# Designing a minibinder against a nucleotidyltransferase domain

The target is a nucleotidyltransferase domain-containing protein from Hyphomicrobiales.

Target sequence: MQKHELIERLRQLRPDLAAEGVEHLYLYGSRARQDNRADSDVDLLVDFAPTLQPSILNLIGVEHIVGDDIGLVAHARPRDGLRDDFSARIAAEIIEVF

Starting minibinder: SEEEEEEEEEILELAKGVGGEQGRIALWVIRKLEEHVKRLKEEYGDDEADRMYKQKDKILEKILKALKEVKKNKKKKKLTKKEFLKILKELLQ

The two are predicted to dock like this:
């Protein structure tokens, strides 16, 4: 799957992801850099709505929604709370999907 | 910890005993929980990692409660992954 196609499909999932409380979605990792394999996972960062107290269950919900539609393993992480060195490492590759 | 491992083993055995789609979905949630906690040290600060570990324990407790109710009730509901997650989220409240 090409990067622009992945991003478009992720945008189409916005209503379903909003039901899990996702306000903003970001793509990073090998698919954002385009050095991925065909079976590479989809690495996502999420911003949840400010009034929501999200749990790991919301992250699992996001991963299920994306994985079920796209057919690839998805990993969702909160963007809030990332270590500074990790955040700096991905800063150049991160793509705001919505 | 040894207590957390014993509790997780109890939940896994109960999920196997429940069987069917409900048992498979519970095992799937447990596997996803393990995946999330595995990378905490590399990706997050100590406070966020501690918060996620505490969430794992609470979620496992709710999975155990839900599985005991399924076994006791004997009603055969076909719950999807989405529906099971919704029940667990409500129990965490």
């Amino acid at each position: 799957m090409q990067k622009h196609e992945l991003i478009e499909r992720l945008r189409q999932l916005r209503p379903d992801l909003a039901a899990e409380g996702v306000e903003h979605l970001y793509l990073y990792g090998s698919r954002a850099r385009q050095d991925n394999r065909a079976d590479s996972d989809v690495d996502l960062l999420v911003d949840f709505a400010p009034t929501l107290q999200p749990s790991i269950l919301n992250l699992i919900g996001v991963e299920h929604i994306v994985g079920d539609d796209i057919g690839l393993v998805a990993h969702a992480r909160p963007r809030d709370g990332l270590r500074d060195d990790f955040s700096a490492r991905i800063a150049a590759e991160i793509i705001e999907v919505f | 910890s040894e207590e957390e491992e014993e509790e997780e083993e109890e939940i896994l055995e109960l999920a196997k005993g429940v069987g069917g789609e409900q048992g498979r979905i519970a095992l799937w949630v447990i596997r996803k929980l393990e995946e999330h906690v595995k990378r905490l040290k590399e990706e997050y600060g100590d406070d966020e990692a501690d918060r996620m570990y505490k969430q794992k324990d609470k979620i496992l407790e709710k999975i155990l409660k839900a599985l005991k109710e399924v076994k006791k009730n004997k009603k055969k509901k076909k719950l999807t992954k989405k529906e099971f997650l919704k029940i667990l989220k409500e129990l965490l409240q």

Every structure and outcome here is a computer prediction, not a laboratory measurement.

## The loop after helix 2 and the face of helix 4

The first design changes the binder by Gly45Arg/Arg51His. Gly45, in the loop after helix 2, grazes the target's Gly81 and Arg83, while Arg51 in helix 3 brushes target Pro54. Binding after these changes is predicted to be about the same. Arg45 makes a backbone hydrogen bond with target Gly81 and a salt bridge with target Asp84, but His51 has no lasting contact and binder Leu33 loses target Ile60. Gains and losses may cancel, and the starting design remains the current lead.

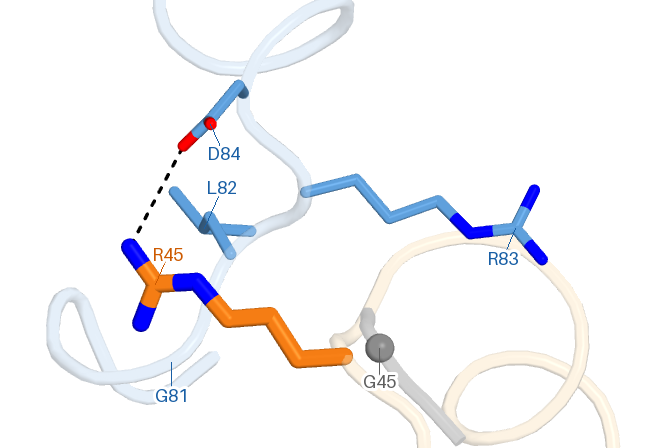
Gly45Arg near target Gly81, Arg83 and Asp84, with the old side chain gray, the new one orange and target residues blue. Only one of the repeated predictions is pictured each time, with dashes for its possible hydrogen bonds; the text goes by what most predictions agree on, which may be fewer bonds.

Leu88Glu/Lys89Thr alters two helix 4 residues that rest on target Leu57, with Lys89 also forming a salt bridge to target Glu20. The predicted verdict is greatly reduced binding. The binder can no longer be placed with confidence. A carboxylate probably suits the leucine surface poorly, and threonine cannot replace the salt bridge, but the two effects cannot be separated.

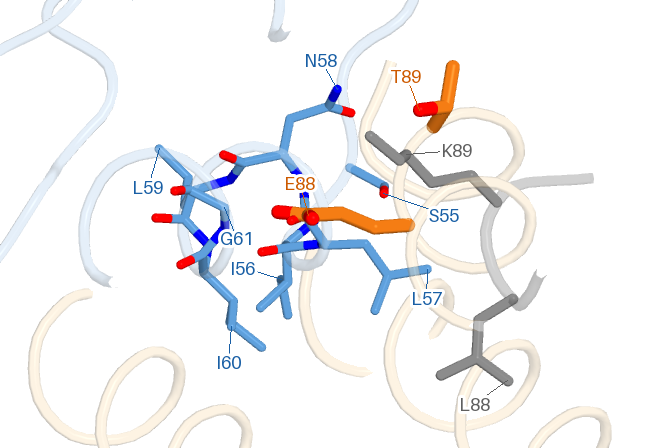
Leu88Glu/Lys89Thr, laid onto the earlier design's pose, near target Ile56, Leu57 and Ile60.

In Lys41Arg/Leu85Asn, the original Lys41 has a backbone hydrogen bond to target Arg83, and Leu85 lies against target Ile60. The pair is expected to weaken binding severely. Again no reliable complex emerges. Arginine keeps the charge and backbone of lysine, so the likelier cause is a polar asparagine facing a hydrophobic surface.

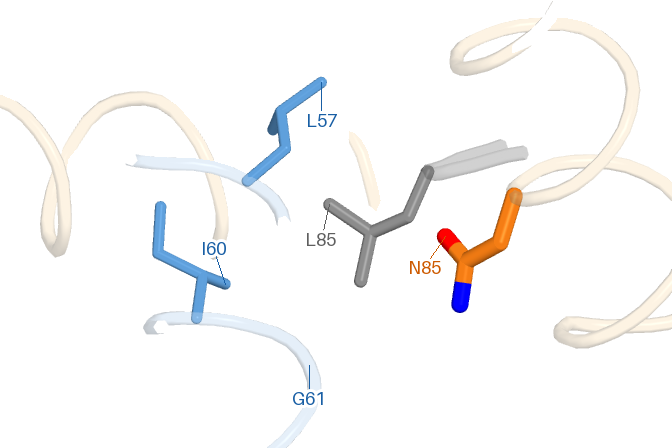
Leu85Asn beside target Leu57, Ile60 and Gly61.

Glu35Gln/Lys56Met changes two peripheral residues: binder Glu35 skims target His75, and binder Lys56 skims target Ile56. Predicted binding afterward is essentially unchanged. Both replacements stay just as marginal, which suggests that these charges matter little. Neither change is kept.

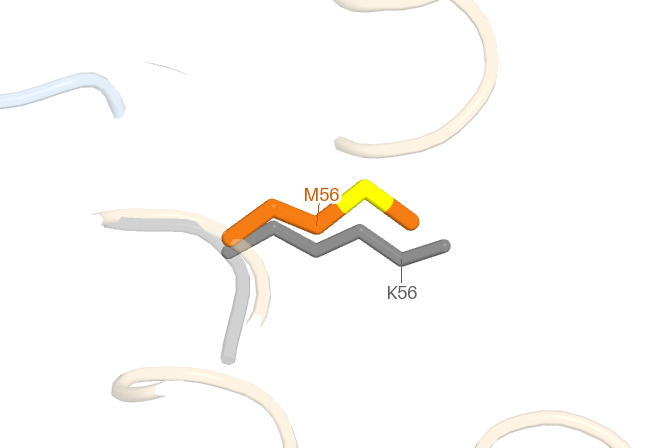
Lys56Met, with no target residue close enough to be drawn.

## Helix 2 and the surface around target Leu57

Lys32Tyr/Glu43Ala replaces two charged residues. Lys32 lies against target Ile60 and forms a salt bridge with target Glu63. Glu43 pairs with target Arg77, touches target Phe86 and shares a backbone hydrogen bond with target Arg83. The computed verdict is much weaker binding. No dependable arrangement is found, plausibly because neither new side chain can form a salt bridge.

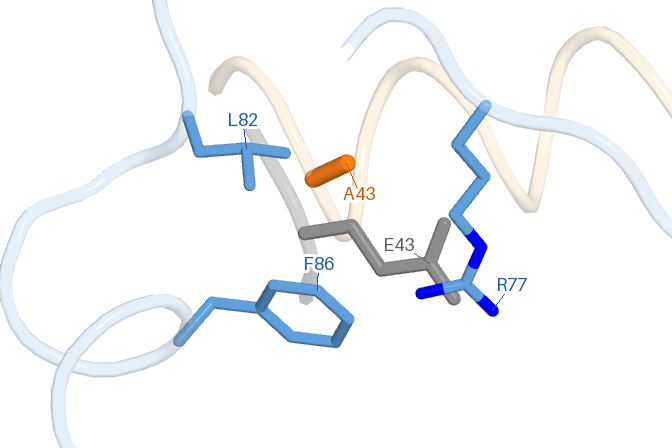
Glu43Ala near target Arg77, Leu82 and Phe86.

Glu35Gln/Leu92Tyr combines the change near target His75 with one at the end of helix 4, where Leu92 contacts target Leu57. It is expected to improve binding, and it becomes the current lead. Tyr92 keeps Leu57 and also reaches target Ser55, while Gln35 has no steady partner. The larger aromatic ring is the likely source of the gain, since Glu35Gln appeared earlier in a neutral design, although Tyr92 is not tested alone.

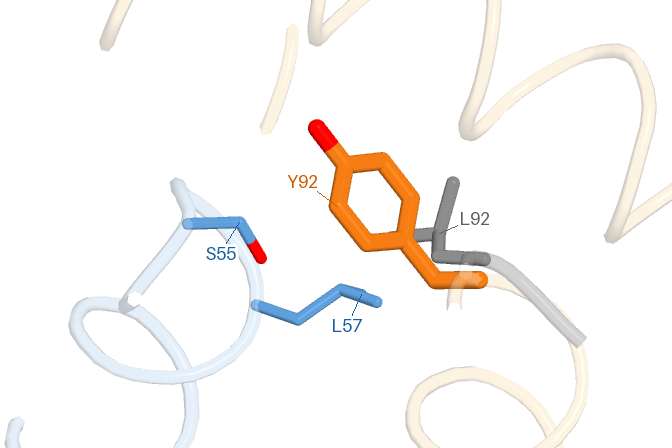
Leu92Tyr beside target Ser55 and Leu57.

Leu33Ala/Arg39Phe follows on this new background. Leu33 covers target Ile56 and Ile60, and Arg39 sits near the like charge of target Arg77. Binding after these changes is predicted to be far weaker. Ala33 scarcely reaches either isoleucine. Phe39 settles against Arg77, but binder Glu43 loses its salt bridge to that residue. Relieving the repulsion apparently cannot make up for thinner hydrophobic packing and a lost charge pair.

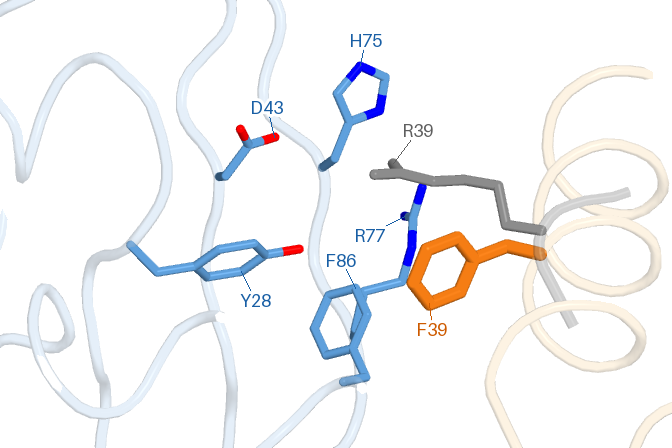
Arg39Phe near target His75, Arg77 and Phe86.

With Val29Leu/Leu88Asn, the starting points are a valine that just reaches target Ile60 and a leucine resting on target Leu57. The modelled verdict is sharply reduced binding. Leu29 now contacts both target residues, Asn88 still touches Leu57, and binder Met52 loses target Pro78. Touching is not the same as matching: asparagine may be costly to bury against leucine, or the larger Leu29 may crowd the interface.

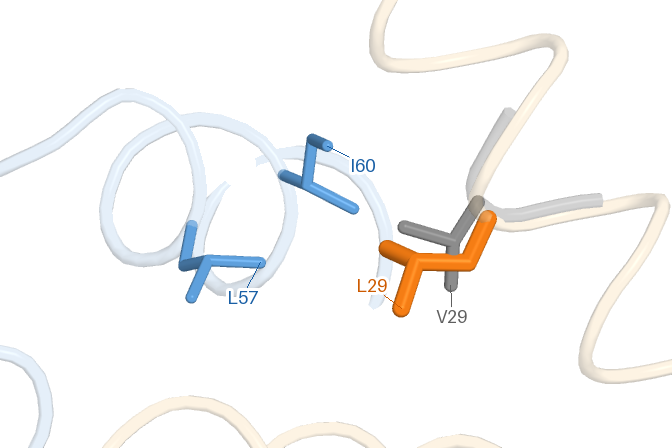
Val29Leu beside target Leu57 and Ile60.

Lys32Glu/Gln55Arg changes the lysine paired with target Glu63 and a helix 3 glutamine that contacts target Ser55 and hydrogen-bonds to the backbone of target Ile56. It is expected to weaken binding greatly. The prediction settles on no trustworthy complex. Glu32 would face another negative charge, and the longer Arg55 may not fit where glutamine did.

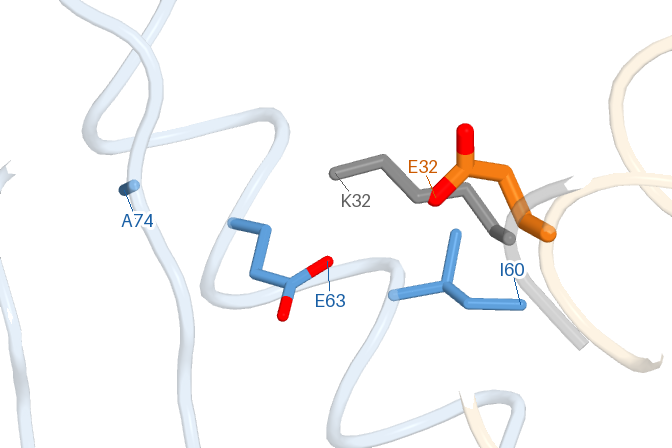
Lys32Glu near target Ile60, Glu63 and Ala74.

## The binder loop facing target Pro78 and Gly81

In Tyr44Leu/Leu88His, Tyr44 starts out against target Pro78, Gly81 and Leu82, with a hydrogen bond to the Pro78 backbone, and Leu88 lies on target Leu57. Binding afterward is predicted to be much weaker. The binder's placement becomes uncertain. Leucine lacks tyrosine's ring and hydroxyl, and histidine is another polar substitute at position 88, so either could be responsible.

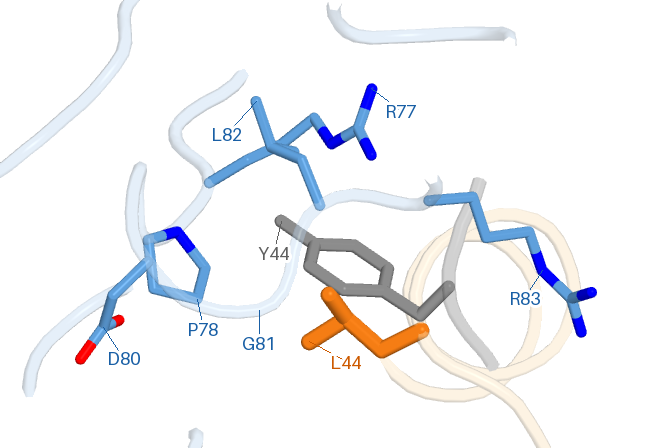
Tyr44Leu near target Pro78, Gly81 and Leu82.

Gly45Thr/Ile87Lys changes the glycine that grazes target Gly81 and Arg83, along with a helix 4 isoleucine that has no regular target contact. The predicted verdict is improved binding, and both changes join Gln35 and Tyr92 in the current lead. Thr45 forms a backbone hydrogen bond with Gly81, binder Glu48 also meets Gly81, and binder Met52 gains target Ile56. Lys87 stays clear of the target. Threonine may steady the loop, but Arg45 made the same bond without a net gain, and an indirect effect of Lys87 remains possible.

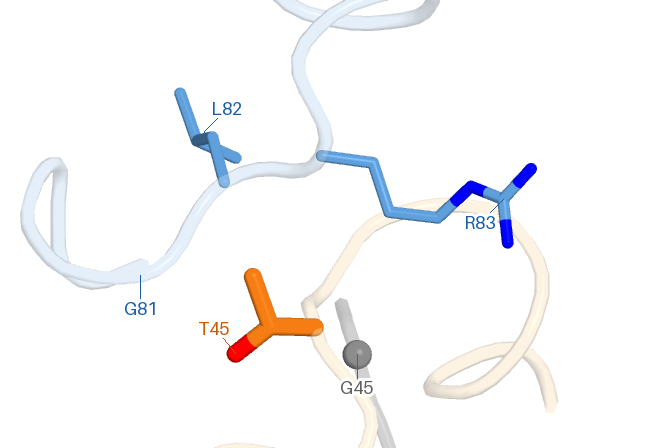
Gly45Thr beside target Gly81, Leu82 and Arg83.

Lys32Arg/Tyr44His makes milder substitutions at the lysine facing target Ile60 and Glu63 and the tyrosine bonded to target Pro78. The pair is expected to weaken binding. Arg32 keeps the salt bridge and adds a hydrogen bond to target His75. His44 keeps the packing but loses the hydrogen bond, and binder Glu48 slips off target Gly81. The losses cluster at the loop, which suggests that histidine is the cause.

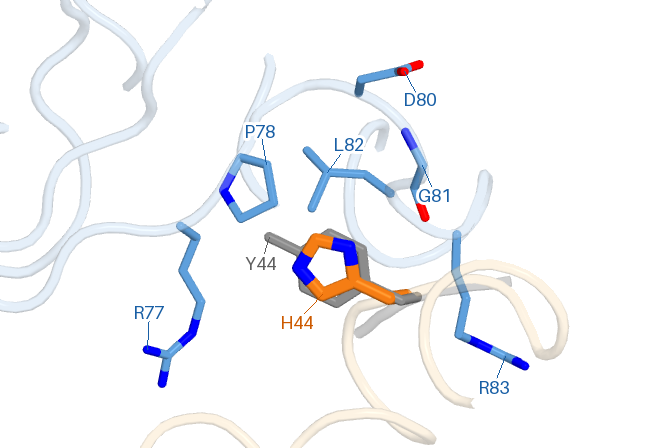
Tyr44His, paired with Lys32Arg, near target Pro78, Gly81 and Leu82.

Glu34Arg/Tyr44His couples the same loop change with one at Glu34, which has no lasting contact with the target. Binding after this pair is predicted to be weaker. Arg34 also stays out of the interface, and binder Glu48 again loses target Gly81. This time His44 keeps the bond to target Pro78 and adds contact with target Arg77, so losing that bond cannot be the whole explanation.

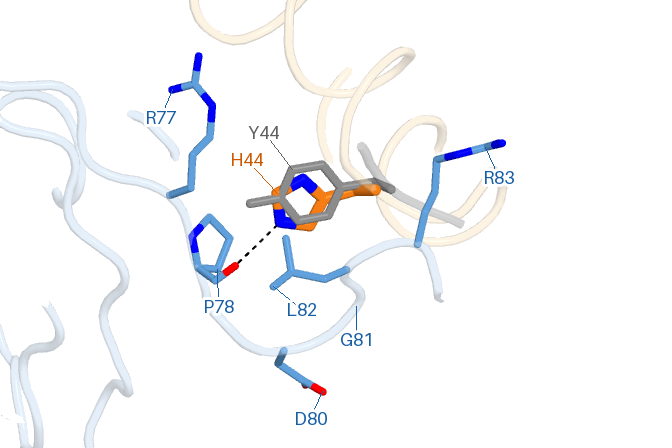
Tyr44His, paired with Glu34Arg, near target Arg77, Pro78 and Gly81.

Tyr44His/Lys56Met changes the tyrosine on target Pro78 together with the lysine that skims target Ile56. The computed verdict is reduced binding. Met56 remains marginal and His44 holds all of tyrosine's partners, so the contacts do not explain the drop. Still, histidine accompanies a predicted loss with each different companion change, suggesting that its smaller, more polar ring fills this site less well.

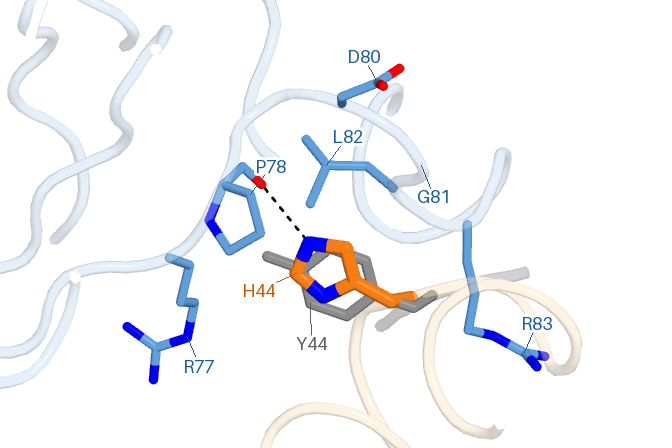
Tyr44His, paired with Lys56Met, near target Arg77, Pro78 and Leu82.

## Helix 2 along target Ile60, Glu63 and Arg77

His36Asn/Glu48Met alters a histidine that touches target Ile56 and Leu59 and hydrogen-bonds to target Glu63, plus the glutamate beside target Gly81. It is expected to leave binding about as it is. Asn36 keeps Ile56 and the hydrogen bond but gives up Leu59, while Met48 extends to target Pro78. These shifts may offset each other, and the current lead stands.

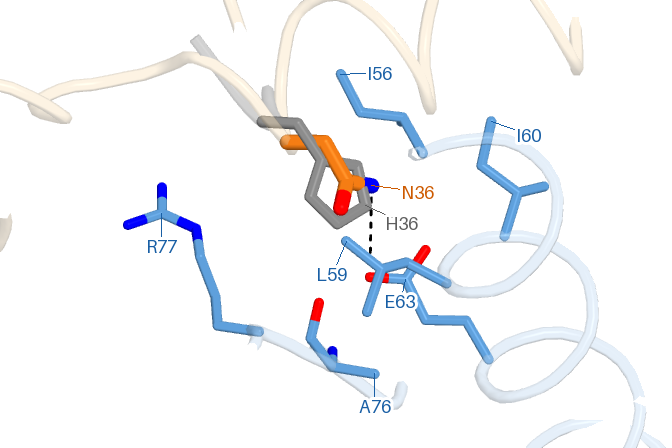
His36Asn near target Ile56, Leu59 and Glu63.

Trp28Asp/Lys32Arg changes a tryptophan lying across target Ile60 and His64, and the lysine paired with target Glu63. Predicted binding afterward is about the same. Asp28 hydrogen-bonds to His64, Arg32 keeps the salt bridge and touches both Ile60 and His64, and binder Lys81 gains a salt bridge with target Asp68. These contacts may compensate for the missing ring, but the changes are not carried forward.

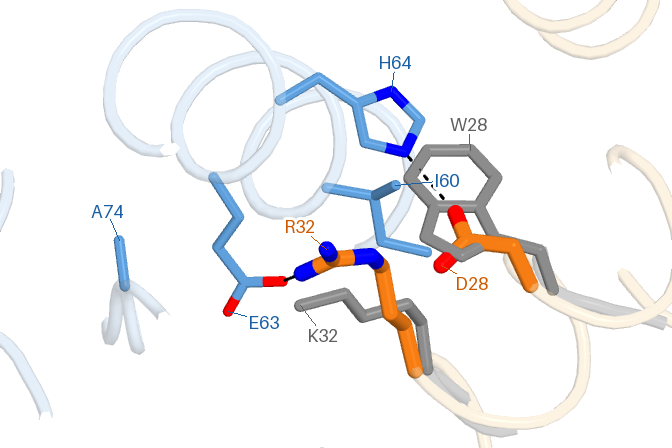
Trp28Asp/Lys32Arg near target Ile60, Glu63 and His64.

Val29Lys/Glu43Tyr replaces the valine at the fringe of target Ile60 and the glutamate paired with target Arg77. The predicted verdict is greatly reduced binding. Lys29 now lies against Ile60, and Tyr43 offers Arg77 a hydrogen bond in place of the salt bridge. Binder Tyr44 also loses its bond to target Pro78 and its contact with target Gly81. A charge beside a hydrophobic surface and a disturbed loop could both contribute.

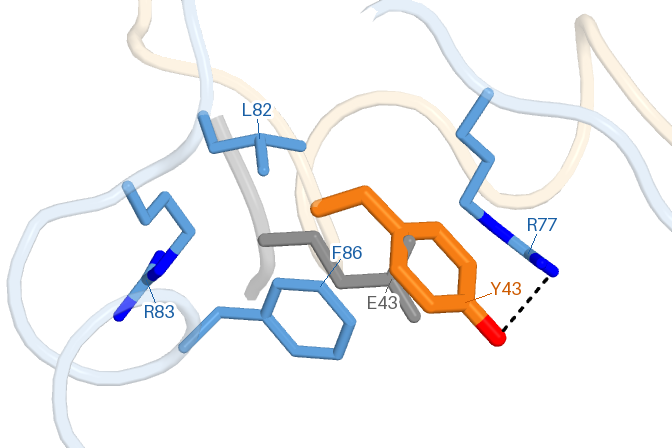
Glu43Tyr near target Arg77, Arg83 and Phe86.

His36Leu/Tyr44Thr changes the residues that hydrogen-bond to target Glu63 and the target Pro78 backbone, respectively. It is expected to weaken binding. Leu36 still touches target Ile56 and Leu59 but cannot bond to Glu63, which pairs with binder Arg39. Thr44 reaches only target Gly81, and binder Tyr92 loses target Leu57. Threonine is probably too short to replace the ring, although the change at position 36 may share the cost.

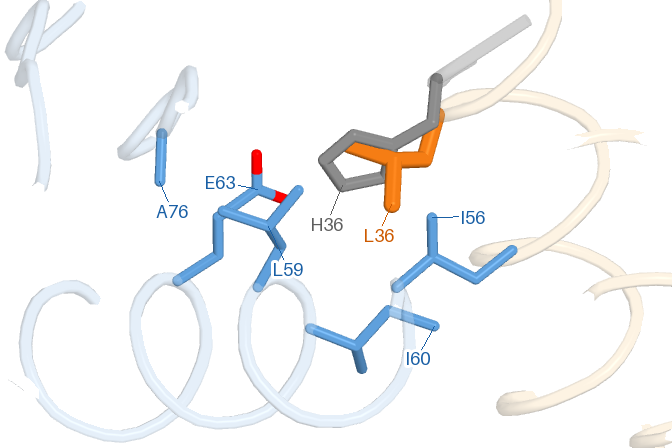
His36Leu near target Ile56, Leu59 and Glu63.

## The complete interface

The best design overall carries Glu35Gln/Gly45Thr/Ile87Lys/Leu92Tyr. It is predicted to bind far better than the starting design, and its interface is modelled with confidence.

Final sequence: SEEEEEEEEEILELAKGVGGEQGRIALWVIRKLEQHVKRLKEEYTDDEADRMYKQKDKILEKILKALKEVKKNKKKKKLTKKEFLKKLKELYQ

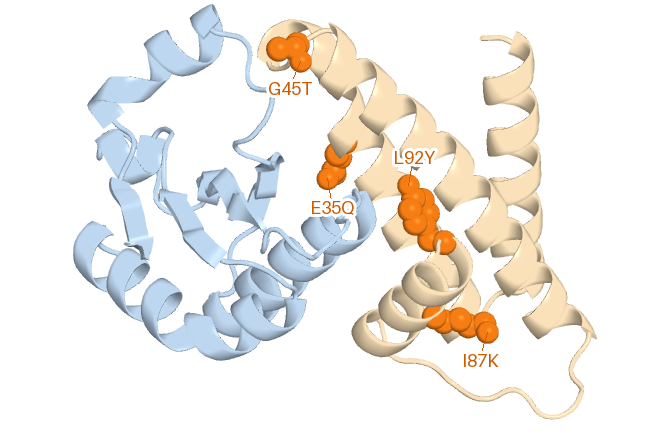
The whole final complex, with the target pale blue, the binder pale orange and side chains that differ from the start as orange spheres.

Because the changes come in pairs, preferences at single positions are inferences. The predictions favor covering the target's Ile56, Leu57 and Ile60 with nonpolar side chains, here the binder's Leu33, Met52, Ile59, Leu85 and Leu88, with Tyr92 extending the cover to target Ser55. Designs that shrink position 33, put polar residues at 85 or 88, or enlarge Val29 all fare badly.

Around that patch, the predictions favor complementary partners: lysine or arginine at binder position 32 and a hydrogen-bonding histidine or asparagine at 36 for target Glu63, and glutamate at 43 for target Arg77. Binder Gln55 bonds to the target Ile56 backbone and Lys89 pairs with target Glu20, and both are best retained. Binder Trp28 appears replaceable, at least alongside Arg32.

At the target's Pro78 to Leu82 stretch, the predictions favor tyrosine at binder position 44 over histidine, leucine or threonine, with Thr45 bonding to the target Gly81 backbone. They argue against trading these salt bridges, hydrophobic contacts or the Tyr44 ring for new contacts elsewhere.